The target is a helix-turn-helix protein from Lentisphaerota: MPHPIRHQTVVLIGKLLHPLTESNLIPFPEYREIIAQLKHLAAQGTPVPNVVPKLVDMNEAAQMLGVSLANFKKLEPQLPFKRKMVGHAVRFRNTDIIHYILASDESSQTE

The starting binder is an antibody Fv: VH: DVQLQESGPSLVKPSQTLSLTCSVTGDSSTDSLISWIRKFPGNRLEYMGYVDVLDLTYYNPSLKSRISITRDTSKNQYYLDLNSVTTEDTATYYCANDDTFYWGQGTLVTVSA VL: DIVLTQSPATLSVTPGNSVSLSCRASQSVDKYLHWYQQKSHESPRLLIKYADILDSGIPSRFRGRGRGTRFRLSINSVETEDFGMYFCQQTENPNYTFGGGTKLEIK

Modelled complex:
């Protein structure tokens, strides 16, 4: 079960890691990226699953949503993510589909 | 398009506090790490410090306890206070965004009696 | 502090010729080295970030290379608008430091 990362925890991590940047054990830009990612997670409240980004075809996209291909075609204009063309082939980012699946009604602002 | 502009007095007397404001316009500036840098006569640049997106600060050890950098996210403004100035603090003062590496226009501050 | 040493201090060039500016760090800064141009009465303008990434809107005659302790900024076929000061900056350590600058001037 995921637990929210509190803003105050991100601040404490920043205070703990910053001295390591001053001693050159961690490059300062890497520290900044770590803090940016943690701040993002704290704002989102829900961790994103580890998946390998890839482009899937329309049939696989439908399977990921648990609908038939015919229903996916009807739903597509209403979905918050866009098709991607590779030549003449229609593709979708699997990560876009996963974000849609994970979004709650209250956090559907990320569309 | 993010813009930074420094403002404040151009003349400060020795032993007083130099206070400058960096105003940030554009968008999404509350997530910016803002640095203060000064350029001395003779083209030497000195990094002074920053305030980050967590309100954590870092100060150049050469400025020790003389410096304070703060921010007001509701106004999208960042503040530099430098205490007990001397004529050696005469410089052009800049604020800069550390994500974009873009600098403000700069403001010349002269410290003289 | 990480000391950045720029050379030469002044570089005289005829427009149309190419030049190369040096920045040497006292310890490794990996790729966290950035190049700025500053003309008289202007603020520094970012040219190259992370050693070799050209900033948006900067002409392709500017090129950066290097990693670790040795960095160079090249300008192919210098134009009259290129004259001014050039600074390197490291951001590997939170106490950012700058080089002393190279003045590029017309020969």
């Amino acid at each position: 079960m995921p637990h929210p990362i509190r803003h105050q925890t991100v601040v404490l991590i920043g205070k703990l890691l910053h001295p390591l940047t001053e001693s050159n054990l961690i490059p300062f830009p890497e520290y900044r990226e770590i803090i940016a990612q943690l701040k993002h997670l704290a704002a989102q409240g829900t961790p994103v699953p580890n998946v390998v980004p890839k482009l899937v075809d329309m049939n696989e996209a439908a399977q990921m949503l648990g609908v038939s291909l015919a229903n996916f075609k009807k739903l597509e204009p209403q979905l918050p993510f866009k098709r991607k063309m590779v030549g003449h082939a229609v593709r979708f980012r699997n990560t876009d589909i996963i974000h849609y699946i994970l979004a709650s009604d209250e956090s559907s602002q990320t569309e | 398009d993010v813009q930074l502009q420094e403002s404040g007095p151009s003349l400060v007397k020795p032993s007083q506090t130099l206070s400058l404001t960096c105003s940030v316009t554009g968008d999404s500036s509350t997530d910016s790490l803002i640095s203060w840098i000064r350029k001395f006569p003779g083209n030497r640049l000195e990094y002074m410090g920053y305030v980050d997106v967590l309100d954590l600060t870092y100060y150049n050890p050469s400025l020790k306890s003389r410096i304070s950098i703060t921010r007001d996210t509701s106004k999208n403004q960042y503040y530099l206070d430098l205490n007990s100035v001397t004529t050696e603090d005469t410089a052009t003062y800049y604020c800069a965004n550390d994500d974009t590496f873009y600098w403000g226009q700069g403001t010349l501050v002269t410290v003289s009696a | 502090d990480i000391v950045l040493t720029q050379s030469p201090a002044t570089l005289s060039v005829t427009p149309g010729n190419s030049v190369s500016l040096s920045c040497r760090a006292s310890q490794s800064v990996d790729k966290y080295l950035h190049w700025y141009q500053q003309k008289s009465h202007e603020s520094p303008r970012l040219l190259i970030k992370y050693a070799d990434i050209l900033d948006s809107g900067i002409p392709s005659r500017f090129r950066g290379r290097g990693r670790g302790t040795r960095f160079r900024l090249s300008i192919n076929s210098v134009e009259t608008e290129d004259f001014g000061m050039y600074f390197c900056q490291q951001t590997e350590n939170p106490n950012y430091t700058f080089g002393g600058g190279t003045k590029l001037e017309i020969k």

Binder residues carry the prefix H: (heavy) or L: (light) and are numbered sequentially along each chain; target residues have no prefix. The site is largely helical. Initially, CDR-H2 lies across Val10, Val11, Gly14, Lys15, His18 and Ile35, while CDR-L3 meets Thr21, Glu22 and the loop residues Asn24 and Pro27. Both chains touch Phe28. Arg32 and Lys39 form salt bridges with H:Asp99 and H:Asp31, respectively. All structures and binding effects here are computed predictions, with no experimental measurement behind them.

Should H:D98W be made in the first round, predicted recognition of the target will continue essentially unaltered. This CDR-H3 residue hydrogen-bonds to Arg32 through its backbone, which tryptophan does as readily as aspartate. The large ring finds no additional partner, and the starting design remains the current lead.

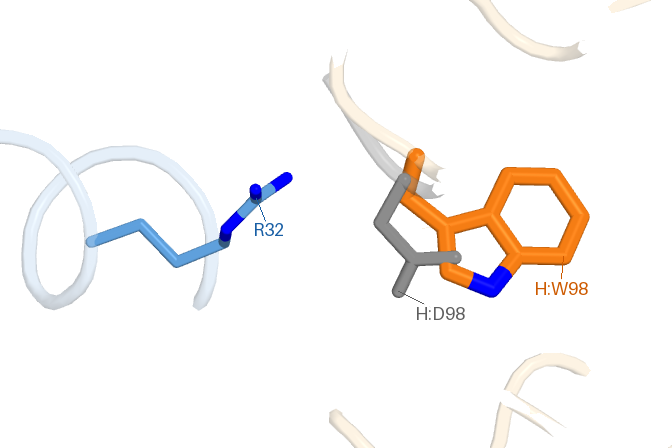
H:D98W beside Arg32, with the old side chain in gray, the new one in orange and target residues in blue. Only one of the repeated predictions is pictured each time, with dashes for its possible hydrogen bonds; the text counts only contacts that most of the models share.

If H:D52Y is introduced, the computed verdict for binding is improvement. H:Asp52, in CDR-H2, only grazes Tyr31, whereas tyrosine lies against Arg32 and Ile35 and hydrogen-bonds to the Arg32 backbone. Nearby, H:Leu54 gains His7 but releases Ile35, H:Leu56 leaves Lys15, and H:Asp98 loses its backbone bond. The broad ring probably covers surface that aspartate cannot reach. This variant becomes the current lead.

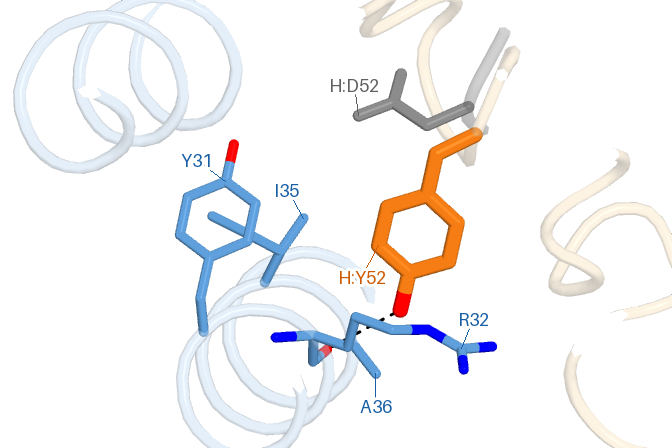
H:D52Y with Tyr31, Arg32, Ile35 and Ala36.

Introducing H:L56I lowers the predicted affinity. In the current lead, this CDR-H2 leucine touches Val11, Gly14 and Ile35; isoleucine retains only Gly14. Branching closer to the backbone seems to cost nonpolar contact in this setting, and a new salt bridge from H:Asp98 to Arg32 does not make up the difference. Leucine stays.

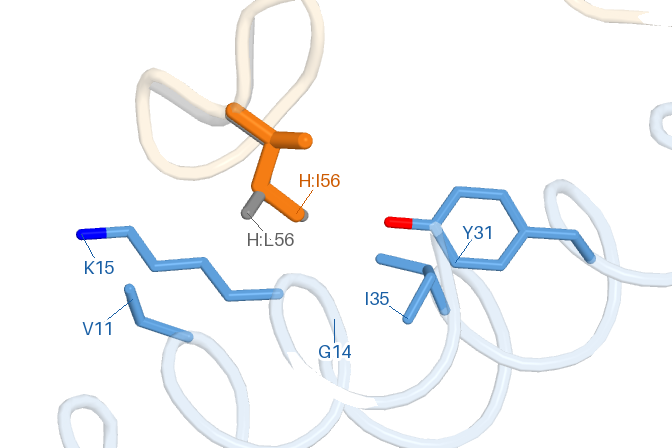
H:L56I with Val11, Gly14, Lys15, Tyr31 and Ile35.

In the H:L54F variant, modelled recognition is better. Phenylalanine keeps the leucine's contacts with His7, Val10, Val11 and Lys39 and adds Ile35, suggesting that this largely nonpolar patch favors a broader side chain. The rest of CDR-H2 adjusts: H:Leu56 now meets Lys15 and His18, H:Tyr52 gives up Ile35 and its hydrogen bond, and H:Val53 eases off Lys39. H:Asp98 also pairs with Arg32. The swap is carried forward.

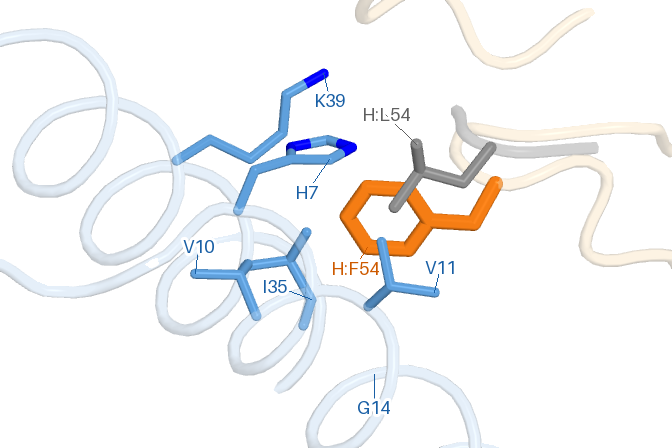
H:L54F with His7, Val10, Val11, Ile35 and Lys39, the old binder overlaid on the new pose.

The next round brings L:P94L: a worse binder, by prediction. The CDR-L3 proline nestles against Thr21, Glu22 and Phe28, but leucine reaches only Phe28. Its neighbor L:Asn93 trades a hydrogen bond to Asn24 for simple contact. Proline's compact ring and restricted backbone probably hold the loop in a fitting shape, and it is retained.

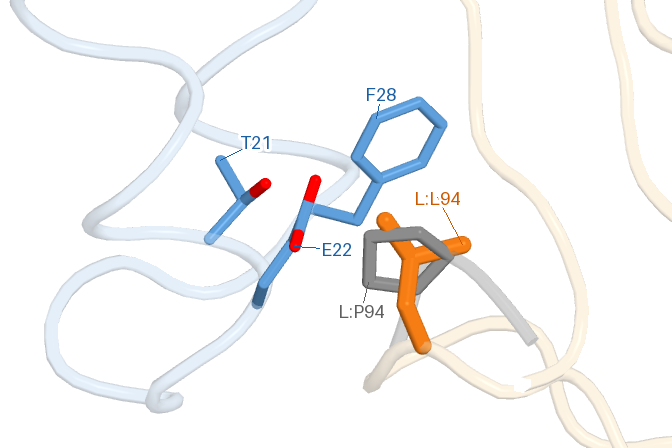
L:P94L with Thr21, Glu22 and Phe28.

Should H:Y52L be made, predicted recognition will deteriorate sharply. Leucine still rests on Arg32, and H:Val53 even regains Lys39, so the contacts alone do not explain so large a loss. Since tyrosine outperforms both aspartate and leucine here, its flat ring may fit the arginine in a way that neither can. The current lead keeps tyrosine.

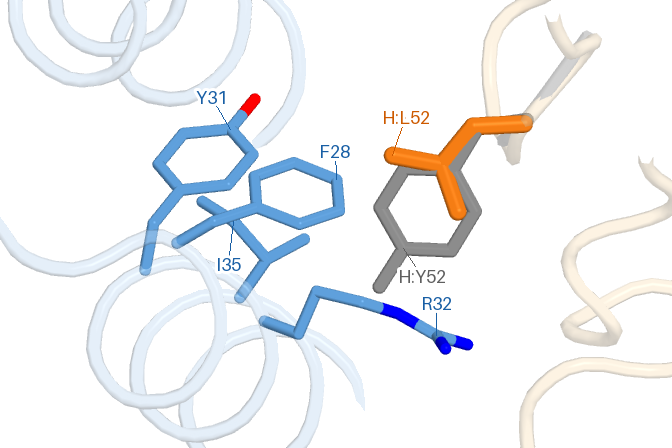
H:Y52L with Phe28, Tyr31, Arg32 and Ile35.

If H:L56I/L:Y96F is introduced, the modelled verdict is improvement. Isoleucine preserves the contacts with Lys15 and His18 and adds Gly14, while the CDR-L3 ring at L:96 stays against Phe28 without its hydroxyl. H:L56I was unfavorable earlier, but H:Phe54 has since arrived and H:56 touches a different set of residues. Either that new setting or the light-chain swap could account for the result, so neither swap earns sole credit. Both enter the current lead.

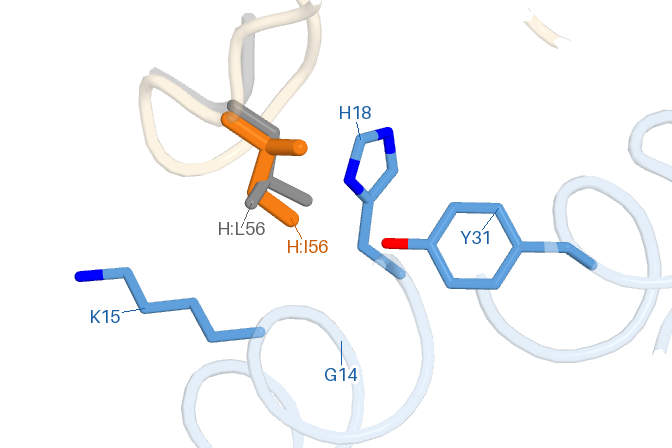
H:L56I with Gly14, Lys15, His18 and Tyr31.

Introducing L:E92Y leaves the computed affinity about where it was. This CDR-L3 position touches Pro27 and forms a backbone-to-backbone hydrogen bond with Phe28, and both interactions survive. Tyrosine also reaches Asn24, to no evident benefit. The main chain appears to matter more than the side chain, and glutamate stays.

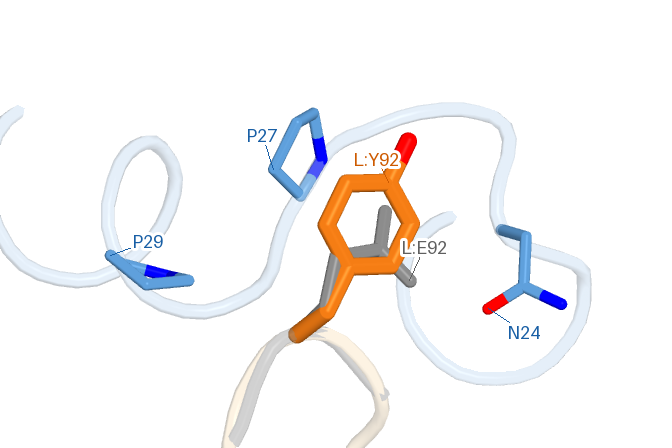
L:E92Y with Asn24, Pro27 and Pro29, the old binder overlaid on the new pose.

In the H:Y58F variant, predicted recognition is intact. The CDR-H2 tyrosine lies against His18 and Glu22, and phenylalanine keeps only the latter. The hydroxyl and the His18 contact thus seem dispensable, but removing them offers no advantage, so the swap is set aside.

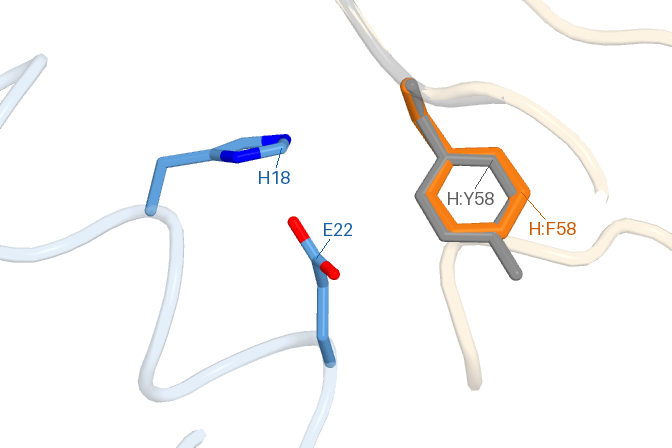
H:Y58F with His18 and Glu22.

Next comes L:K31I: no appreciable change in modelled binding. Neither lysine nor isoleucine at this CDR-L1 position makes lasting contact with the target, which presumably explains why the loss of charge goes unnoticed. The current lead stands.

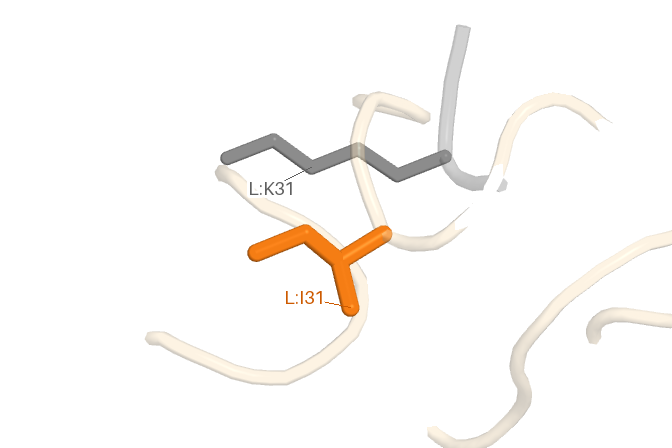
L:K31I, with no target residue near enough to be drawn.

Should H:D98E be made, computed recognition will continue much as before. The longer glutamate loses the aspartate's salt bridge to Arg32 and finds no stable replacement. Meanwhile, H:Tyr52 hydrogen-bonds to Arg32 and H:Val53 settles on Lys39. Either these contacts compensate or the bridge contributes little. Aspartate is kept.

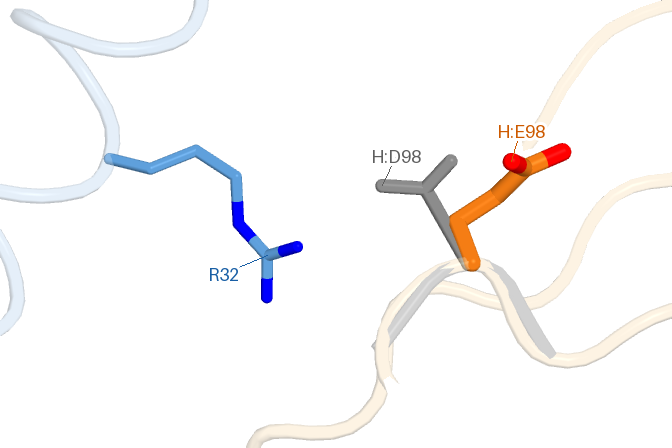
H:D98E beside Arg32.

If H:Y58R/H:D98Y is introduced, the predicted verdict is impairment. Arginine forms a salt bridge with Glu22 but leaves His18. Tyrosine at H:98 exchanges the Arg32 salt bridge for a backbone hydrogen bond, and H:Val53 gains Lys39. The earlier tolerance of H:98 casts some suspicion on losing the ring at H:58, although this round cannot separate the effects. Neither swap is adopted.

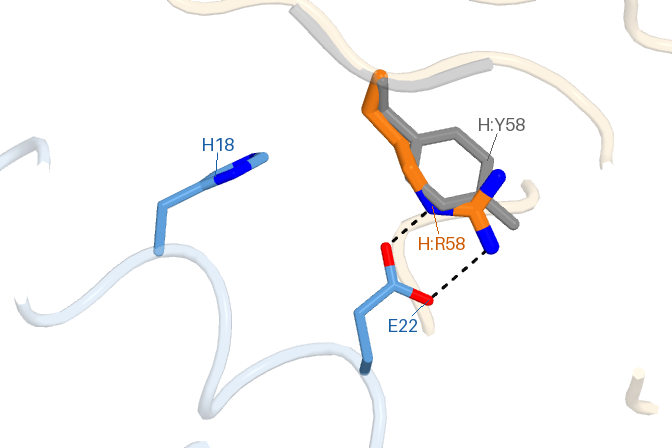
H:Y58R with His18 and Glu22.

Introducing H:V53D/L:T91P roughly preserves the modelled affinity. The CDR-H2 valine only brushes Ile35 and Lys39, whereas aspartate makes a salt bridge with Lys39. In CDR-L3, proline remains as marginal to Phe28 and Pro29 as threonine, while L:Tyr32 gains Pro27. The new bridge may barely repay the cost of shedding water from its charges, or the swaps may offset each other. The current lead is unchanged.

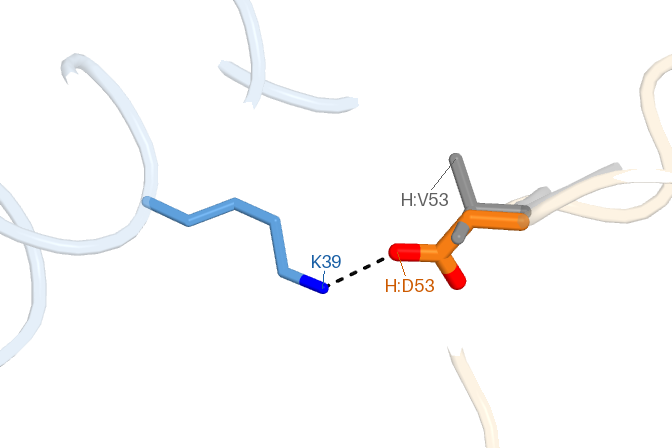
H:V53D beside Lys39, the old binder overlaid on the new pose.

In the H:D99N variant, predicted recognition holds steady. The neutral amide replaces this CDR-H3 residue's salt bridge to Arg32 with a hydrogen bond, and the bridge from H:Asp98 disappears too. A polar partner apparently serves Arg32 about as well as a charged one. The swap is not carried forward.

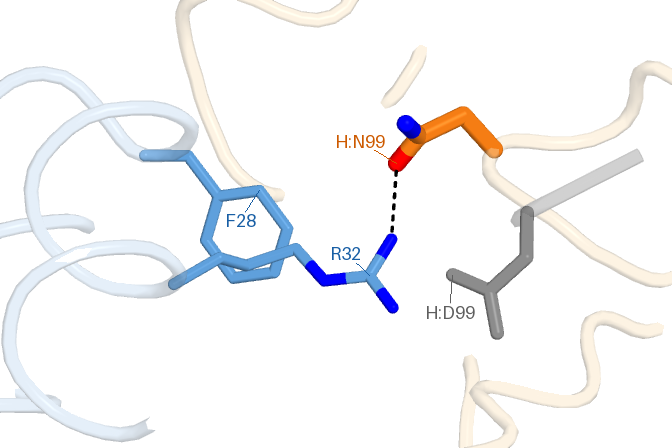
H:D99N with Phe28 and Arg32, the old binder overlaid on the new pose.

Then comes H:Y50W/L:F96Y: a far worse binder, as computed. H:Tyr50, in CDR-H2, hydrogen-bonds to His18 and rests on Phe28; tryptophan touches both but loses the bond. The restored L:Tyr96 still meets Phe28, while L:Glu92 slips off Pro27 and H:Val53 gains Lys39. The lost bond, crowding around Phe28 and the returning hydroxyl are all plausible causes, and the paired swaps leave them unresolved. Both are discarded.

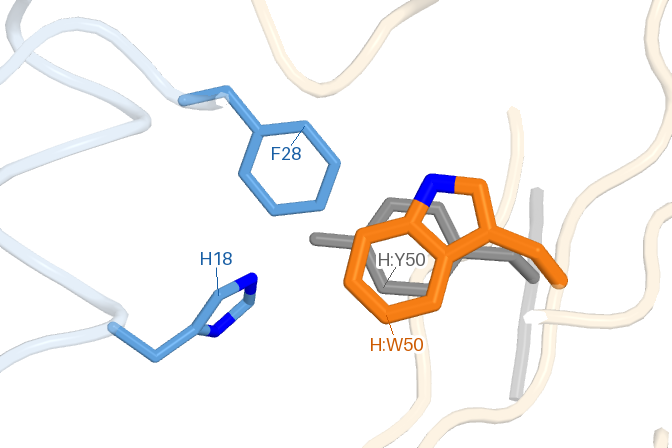
H:Y50W with His18 and Phe28.

The best design overall carries H:D52Y/H:L54F/H:L56I/L:Y96F. It is predicted to bind far better than the starting Fv, with moderate confidence in the modelled interface.

Its sequence is: VH: DVQLQESGPSLVKPSQTLSLTCSVTGDSSTDSLISWIRKFPGNRLEYMGYVYVFDITYYNPSLKSRISITRDTSKNQYYLDLNSVTTEDTATYYCANDDTFYWGQGTLVTVSA VL: DIVLTQSPATLSVTPGNSVSLSCRASQSVDKYLHWYQQKSHESPRLLIKYADILDSGIPSRFRGRGRGTRFRLSINSVETEDFGMYFCQQTENPNFTFGGGTKLEIK

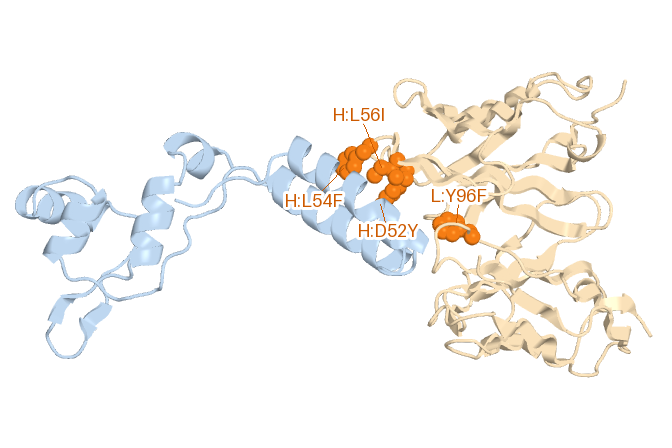
The final complex, with the target in pale blue, the binder in pale orange and side chains that differ from the start as orange spheres.

For this target, the predictions favor close-fitting aromatic and nonpolar side chains, chiefly in CDR-H2. The clearest preferences are tyrosine at H:52, against Tyr31 and Arg32, and phenylalanine at H:54, spanning His7, Val10, Val11, Ile35 and Lys39. Isoleucine at H:56 is supported only in the company of H:Phe54 and L:Phe96. Phe28 is surrounded by H:Leu33, H:Tyr50, L:Pro94 and L:Phe96, with H:Tyr50 also hydrogen-bonding to His18. Either tyrosine or phenylalanine serves at H:58, and L:92 seems to contribute mainly its backbone.

Charge appears less decisive. H:Asp31 pairs with Lys39, and H:Asp98 and H:Asp99 with Arg32, but the latter two each tolerate replacement, and variants with new salt bridges at H:53 or H:58 bring no predicted gain. The models argue against leucine at H:52 or L:94, and against the combinations H:Y58R/H:D98Y and H:Y50W/L:F96Y. They favor keeping the proline in CDR-L3 and covering the target's helical surface with rings that fit it.